A glutamate on a loop of the target, a HIT domain-containing protein, stood out in this site: two loops of the starting nanobody (VHH) converged on it, one of them hydrogen-bonding to its backbone.

Target sequence: MPETPQQLYERVADALQMPPLEEWDSWPFEGDIRPKRLHPPEPEPRIQGQDGVDCGACSKPDSEYLWANERWRLMAPEPSGLPVIVLLEPRAHHAGPADLPDDLAREQGVMLGLVERAVLSVGEIARVHIGRWGEGAEHLHWWFIARPAEFGQLRSSFAEIWDSVLPPTPTDVWQDNLARVVRHLEAHAPA

Starting nanobody: EVQLLESGGGEVQPGGSLRLSCAASGFTFDTYFMSWYRQAPGKQREWVSTINVIGSIKYAESVKGRFTISRDNAKNTLYLQMSSLRAEDTAVYYCAKGASFKGFGRWDWSSWGQGTLVTVKP

Predicted structure:
Amino acid sequence: MPETPQQLYERVADALQMPPLEEWDSWPFEGDIRPKRLHPPEPEPRIQGQDGVDCGACSKPDSEYLWANERWRLMAPEPSGLPVIVLLEPRAHHAGPADLPDDLAREQGVMLGLVERAVLSVGEIARVHIGRWGEGAEHLHWWFIARPAEFGQLRSSFAEIWDSVLPPTPTDVWQDNLARVVRHLEAHAPA
Amino acid sequence: EVQLLESGGGEVQPGGSLRLSCAASGFTFDTYFMSWYRQAPGKQREWVSTINVIGSIKYAESVKGRFTISRDNAKNTLYLQMSSLRAEDTAVYYCAKGASFKGFGRWDWSSWGQGTLVTVKP
Repeated sequence: MPETPQQLYERVADALQMPPLEEWDSWPFEGDIRPKRLHPPEPEPRIQGQDGVDCGACSKPDSEYLWANERWRLMAPEPSGLPVIVLLEPRAHHAGPADLPDDLAREQGVMLGLVERAVLSVGEIARVHIGRWGEGAEHLHWWFIARPAEFGQLRSSFAEIWDSVLPPTPTDVWQDNLARVVRHLEAHAPA
Repeated sequence: EVQLLESGGGEVQPGGSLRLSCAASGFTFDTYFMSWYRQAPGKQREWVSTINVIGSIKYAESVKGRFTISRDNAKNTLYLQMSSLRAEDTAVYYCAKGASFKGFGRWDWSSWGQGTLVTVKP
């Protein structure tokens, strides 16, 4: 039987441990830290666009995206520490990869590869981290997160933290990087 | 806090021109999509035009060729130059900051001004 949220909380709340941070070369902080207190379980909040109701992505015109075709759209968050971060959405409202109709699910694989290549085409990028979390909005969005070349220190799941530690990419560099991603998609994306 | 203040509305004859301005503060203006929307009495708010972060511009078909969107990032100001105005352009015009993410997991919702009224006389 899976643990209930309350059973999990009761087992772990007084048993939090520090990991061996001295062995984590990519961890962005130094000094003494301790885990925050774990809070008890809470009811799951409704998120933006849940069940397709008042979905912001569904109501946005294509003009508010960097790139779009008949089935997919691309956007970017504000500039941050890593050189390129873009998000890929299906045009139609779907809550996650498990909810896609088969043709769109197969095309998603093609699109993940294509967007990764578009991000790599910017240059000076060693890896593209790809993730889907779904915590803030239901409309499916895949994150593509560039790890710059020769910065192995920024790798793994800590890259997202480093994105906040590094000063934001200068606006003109950020704009040029996005234009390169868009140019690649315009040249290579299926109709 | 995000503030968007539209100005430049007024009454105009058909065929006339107006220039709307939107003074923006409380966010990094040049890194956001900026849009104009309008709402005629009894109608839903409709998209008019957007200028994106890499300089691409789009217009609703109903205004294409007559309206010009622009931005001055040094002054944090969005503009809409309207010409060849028609009675059907009568509406409250709204400046909007597009929604985006601030870092991972923090959604930054769209923001709207209070609007400026444009009336094109019959």

All structures were computed, and effects on binding were inferred from those models rather than measured. Numbering is sequential along each chain and follows no antibody scheme. Every mutation was made in the binder, and each design was built on and compared with the best so far, called the reference.

## Design 1: F104L

Binder F104, in CDR3, lay against target W143, I145, E160 and D163. Replacing it with leucine left predicted binding about the same, and the reference stood. L104 kept those neighbors and added target I85, suggesting that an aromatic ring was unnecessary here.

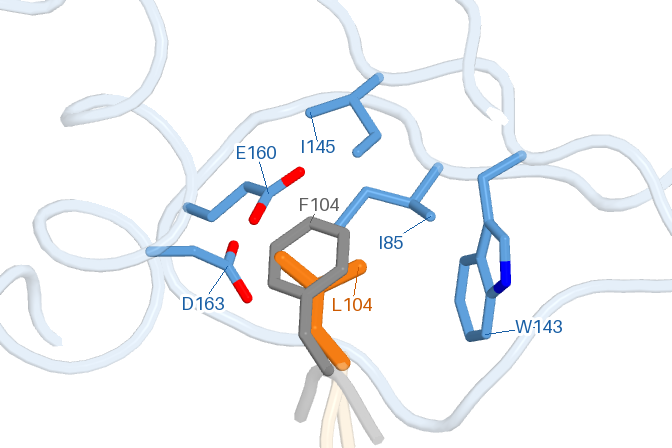
F104L beside target I85, W143, I145, E160 and D163, with the old side chain gray, the new one orange and target residues blue. Each close-up shows one of several predicted models, with close polar atoms joined by dashes; the description keeps to bonds found in a majority of the models.

## Design 2: Y32E+F104P

Proline replaced F104, while glutamate replaced CDR1 residue Y32, which hydrogen-bonded to the target's loop glutamate, E78. The pair roughly matched the reference in silico and was not kept. Neither new residue held a steady contact, and binder S100 and W107 let go of target A76 and M75, respectively. The contacts did not explain why these losses cost so little.

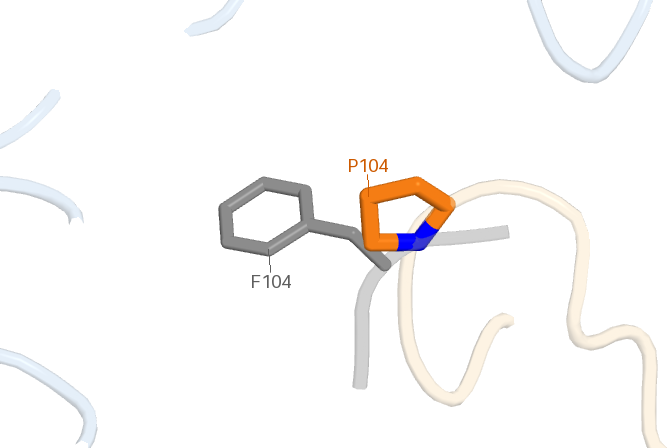
F104P, with the old binder laid onto the new pose and no target residue near enough to draw.

## Design 3: N52V+I54F

In CDR2, N52 grazed target L66, and I54 rested on the target helix bearing Q175, L178, A179 and V182. Mutating both was predicted to impair binding severely, and the design was dropped. No reliable binding pose emerged. Phenylalanine may have been too bulky for the helix face, although N52V could also have been responsible.

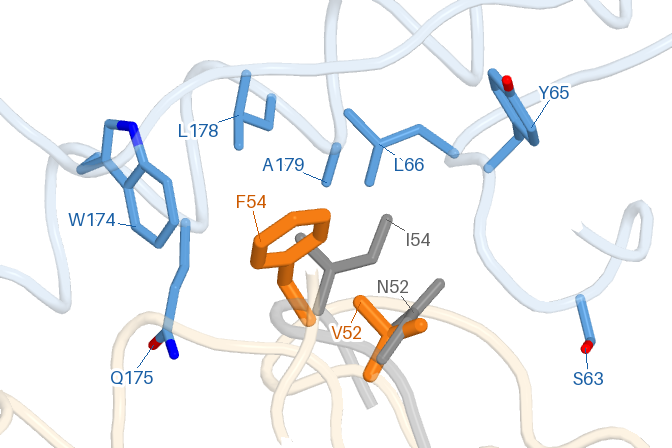
N52V+I54F laid onto the earlier pose, near target S63, Y65, L66, W174, Q175, L178 and A179.

## Design 4: Y32H

Binder Y32, which both touched and hydrogen-bonded to target E78, became histidine. This design outperformed the reference in silico and replaced it. H32 preserved both interactions, while binder S100 traded its bond to the target A76 backbone for one to E78, and binder F101 gained contact with A76. The smaller ring may have let CDR3 settle more closely around the glutamate.

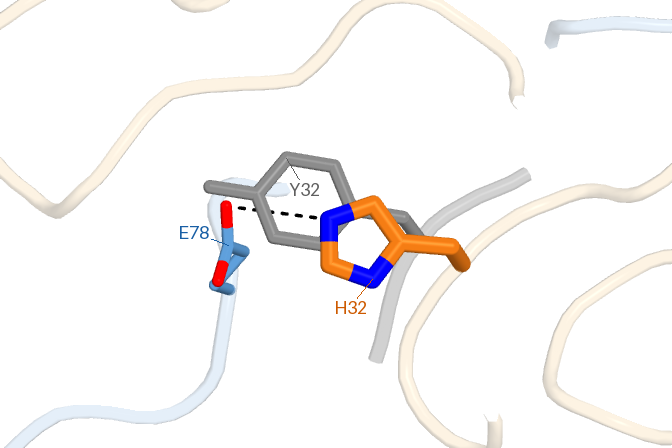
Y32H beside target E78.

## Design 5: F29V+V53P

F29 in CDR1 had no lasting target contact, whereas V53 in CDR2 leaned on target W174 and made a backbone hydrogen bond to Q175. Together the mutations were predicted to improve binding, and both were carried forward. P53 kept valine's contacts and V29 stayed clear of the target, while binder D30 lost target T171 and binder T50 lost its bond to target S63. Proline may have stiffened CDR2, but the contacts showed no gain and neither mutation was tested alone.

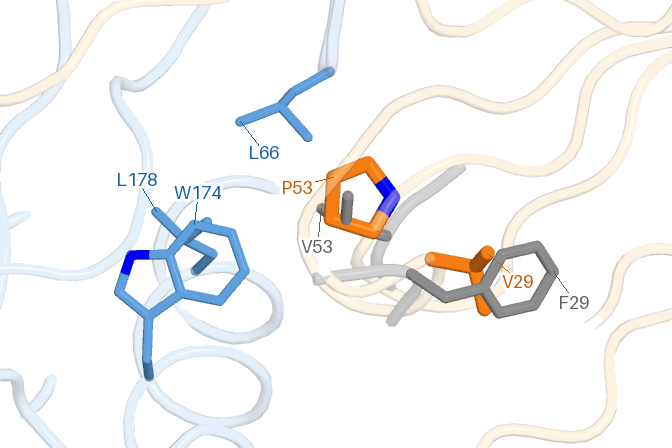
F29V+V53P with target L66, W174 and L178.

## Design 6: G103F+G105N

Two CDR3 glycines acquired side chains: G103, which skimmed target P77, W143 and D163, and G105, which had no steady partner. Predicted binding hardly moved, so the glycines stayed. F103 reached target W133, W143, I145 and E160, while N105 remained free. That gain was perhaps offset, since binder H32 lost its bond to target E78 and binder F104 exchanged target I85 and W143 for I161.

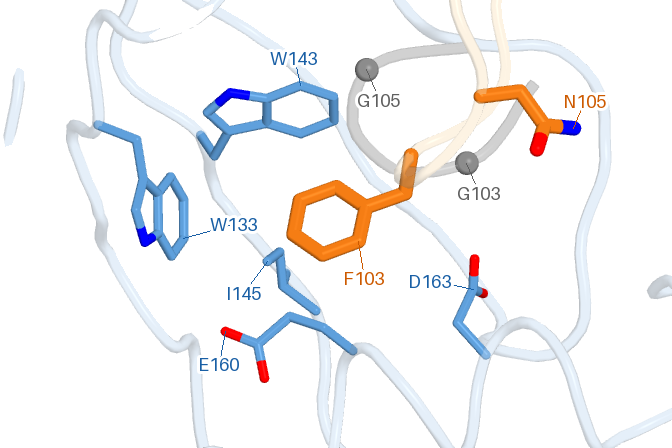
G103F+G105N with target W133, W143, I145, E160 and D163.

## Design 7: T31I+G98N

T31 in CDR1 sat against target P79, T171 and W174, and G98 in CDR3 only brushed target E64. The double mutant was on a par with the reference in silico and was set aside. I31 kept the same neighbors, and N98 hydrogen-bonded to E64, while binder F101 slipped off target A76. An added hydrogen bond thus did not guarantee a net gain.

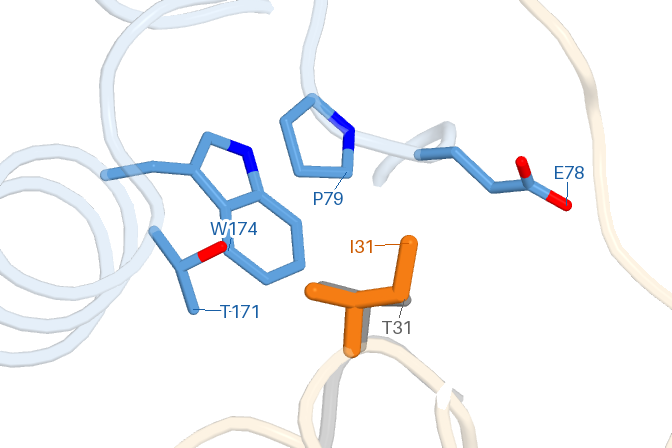
T31I among target E78, P79, T171 and W174.

## Design 8: F33R+I54Y

Arginine replaced F33, a CDR1 residue lying along target S63, E64, Y65 and L66, and tyrosine replaced the helix-facing I54. The design underperformed by a wide margin in silico and was discarded. It could not be placed on the target with confidence. As in design 3, an aromatic residue at binder position 54 accompanied the failure, though putting a charge in place of the F33 ring was another plausible cause.

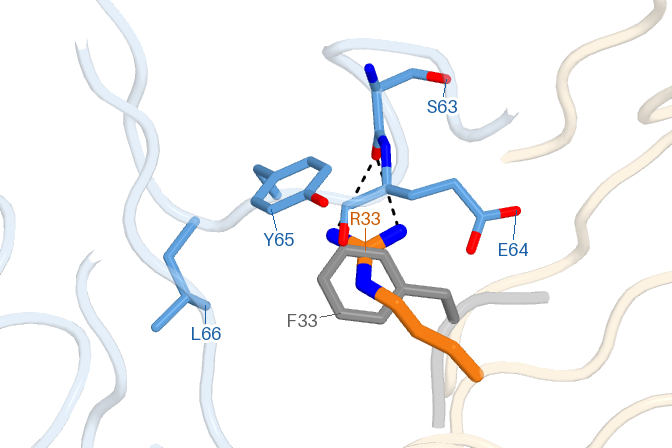
F33R with target S63, E64, Y65 and L66.

## Design 9: T31M+S100K

Longer side chains replaced binder T31, beside target P79, T171 and W174, and binder S100, bonded to target E78. The pair was predicted to impair binding greatly and was rejected. The model gave no dependable pose. Lysine might seem a natural partner for glutamate, but either new side chain may have lacked room.

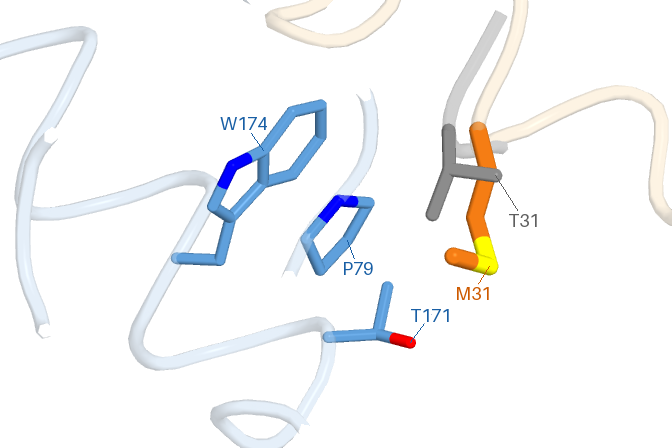
T31M with target P79, T171 and W174.

## Design 10: G98N+F101L

G98N, next to target E64, was now paired with a mutation of CDR3 residue F101, which nestled among target M75, A76, P77, L87 and W143. The combination was predicted to improve binding and became the reference. N98 again bonded to E64, and L101 kept every neighbor but A76, along with a backbone-to-backbone hydrogen bond to target E78. Since G98N had brought no net gain alongside T31I, leucine may have suited this hydrophobic pocket better, but its effect was not isolated.

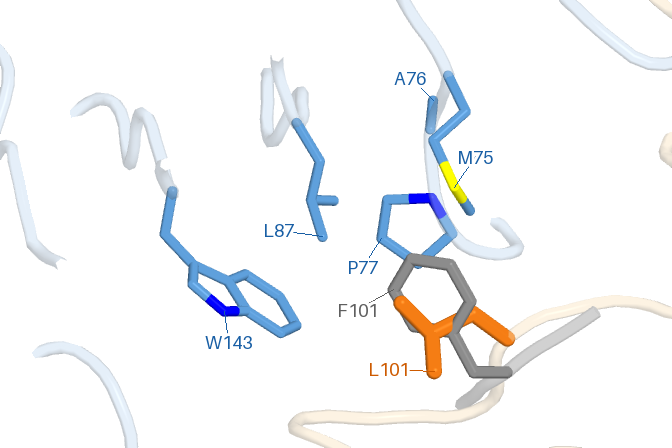
F101L among target M75, A76, P77, L87 and W143.

## Design 11: F104Y

A hydroxyl was added to binder F104, then touching target I85, W143, I145, E160 and D163. Computed binding was essentially unchanged, and phenylalanine stayed. Y104 hydrogen-bonded to D163 but lost both isoleucines, apparently an even trade of nonpolar for polar contact.

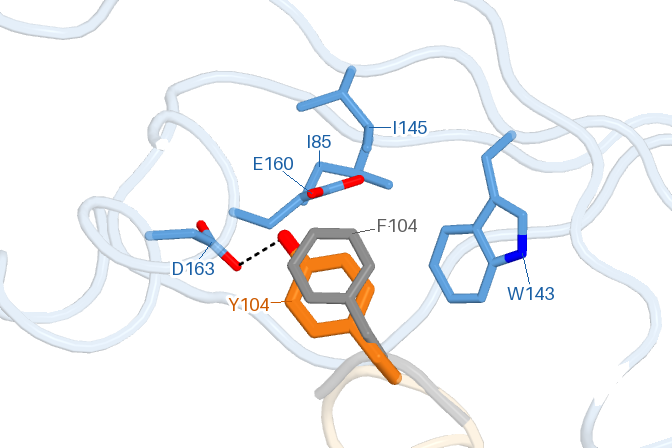
F104Y with target I85, W143, I145, E160 and D163.

## Design 12: T31I+H32Y

Binder T31, still against target P79, T171 and W174, became isoleucine, and binder H32, bonded to target E78, reverted to tyrosine. The result drew level in silico, leaving the reference in place. Both positions kept their contacts, although binder S100 no longer pressed against E78. Histidine's earlier advantage may have depended on its surroundings, or I31 may have compensated.

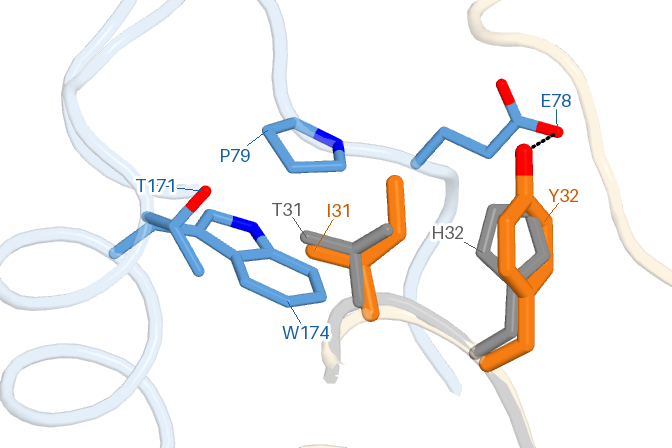
T31I+H32Y with target E78, P79, T171 and W174.

## Design 13: F33Y+F104N

Two binder phenylalanines became more polar: F33, along target S63 to L66, and F104, on the patch around target W143. This design underperformed in silico and was not adopted. Y33 hydrogen-bonded to the L66 backbone and binder K102 formed a salt bridge with target E78, but N104 had no stable contact. Because design 2 had tolerated a similar loss at position 104, suspicion fell tentatively on the added hydroxyl at 33.

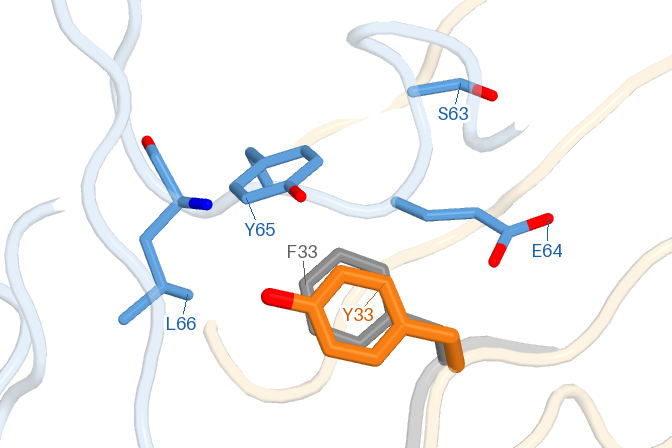
F33Y with target S63, E64, Y65 and L66.

## Design 14: K102D

This mutation reversed the charge of K102, a CDR3 residue lying against target E78. It was predicted to impair binding, so lysine was retained. D102 only grazed target P77 and E78, and binder F104 lost target I85, W143 and I145. Repulsion between the carboxylates probably shifted the loop.

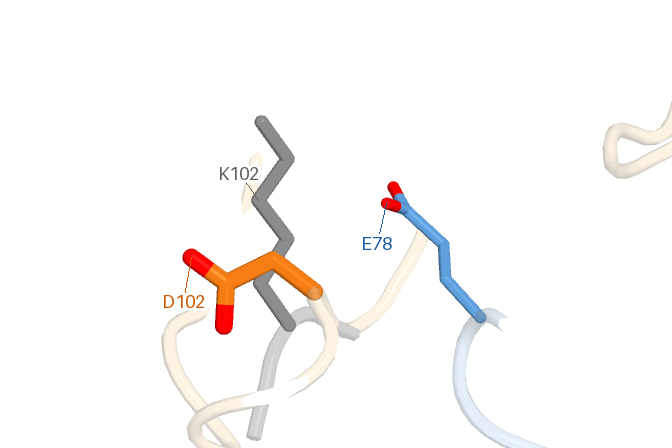
K102D beside target E78.

## Design 15: N98H+K102G

Histidine replaced binder N98, the partner of target E64, and glycine replaced K102 beside target E78. In silico the pair underperformed heavily, and neither was kept. H98 maintained the bond to E64, but G102 scarcely reached E78 and binder W107 lost target M75. Removing lysine's charge and loosening the loop offered a likely explanation, though histidine could have contributed.

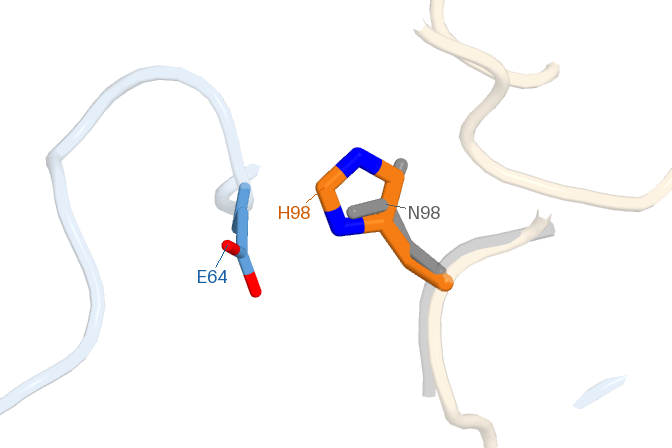
N98H beside target E64.

## Design 16: F33L+I54L

Leucine replaced both binder F33, along target S63 to L66, and binder I54, on the target helix. These mutations were predicted to impair binding sharply, and the reference held. L54 kept the helix contacts and added L66, whereas L33 touched only E64. The loss of the broad, flat ring therefore seemed the likelier cause.

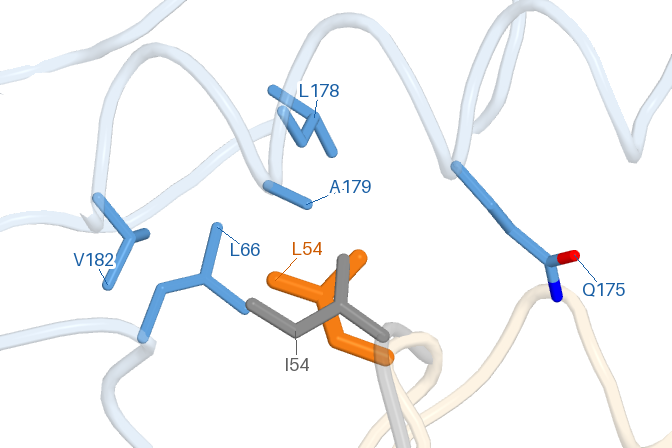
I54L with target L66, Q175, L178, A179 and V182.

## What the predictions favored

Design 10 was the best overall. Carrying F29V+Y32H+V53P+G98N+F101L, it far outperformed the starting nanobody in silico and had a confidently modelled interface.

Final sequence: EVQLLESGGGEVQPGGSLRLSCAASGFTVDTHFMSWYRQAPGKQREWVSTINPIGSIKYAESVKGRFTISRDNAKNTLYLQMSSLRAEDTAVYYCAKNASLKGFGRWDWSSWGQGTLVTVKP

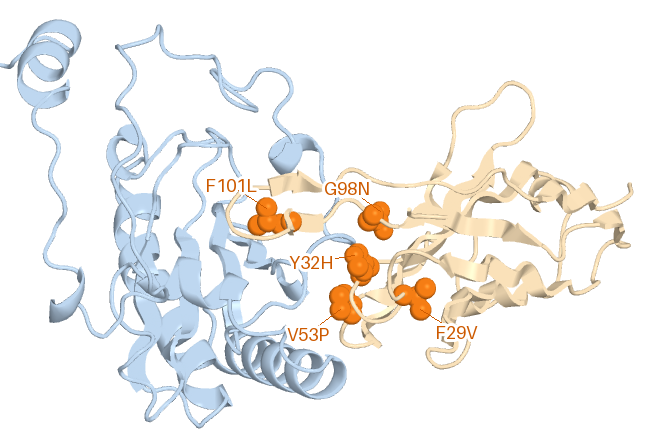
The final complex, with the target pale blue, the binder pale orange and side chains that differ from the start as orange spheres.

The predictions favored polar partners for the target's loop glutamates: binder H32, S100 and K102 around E78, and binder N98 at E64. Nonpolar binder residues carried much of the rest, with F33 along target S63 to L66, P53 on target W174, I54 against the helix and L101 in the pocket by target M75 and W143. Binder position 104 was permissive, and position 31 accepted threonine or isoleucine.

The clearest thing to avoid was an acidic residue at binder position 102. On the weaker evidence of paired mutations, the models also disfavored replacing F33, placing aromatics at 54 or glycine at 102, and lengthening the side chains at 31 and 100 together. Predicted gains came from compact side chains that largely preserved existing contacts, while extra contacts alone were not enough.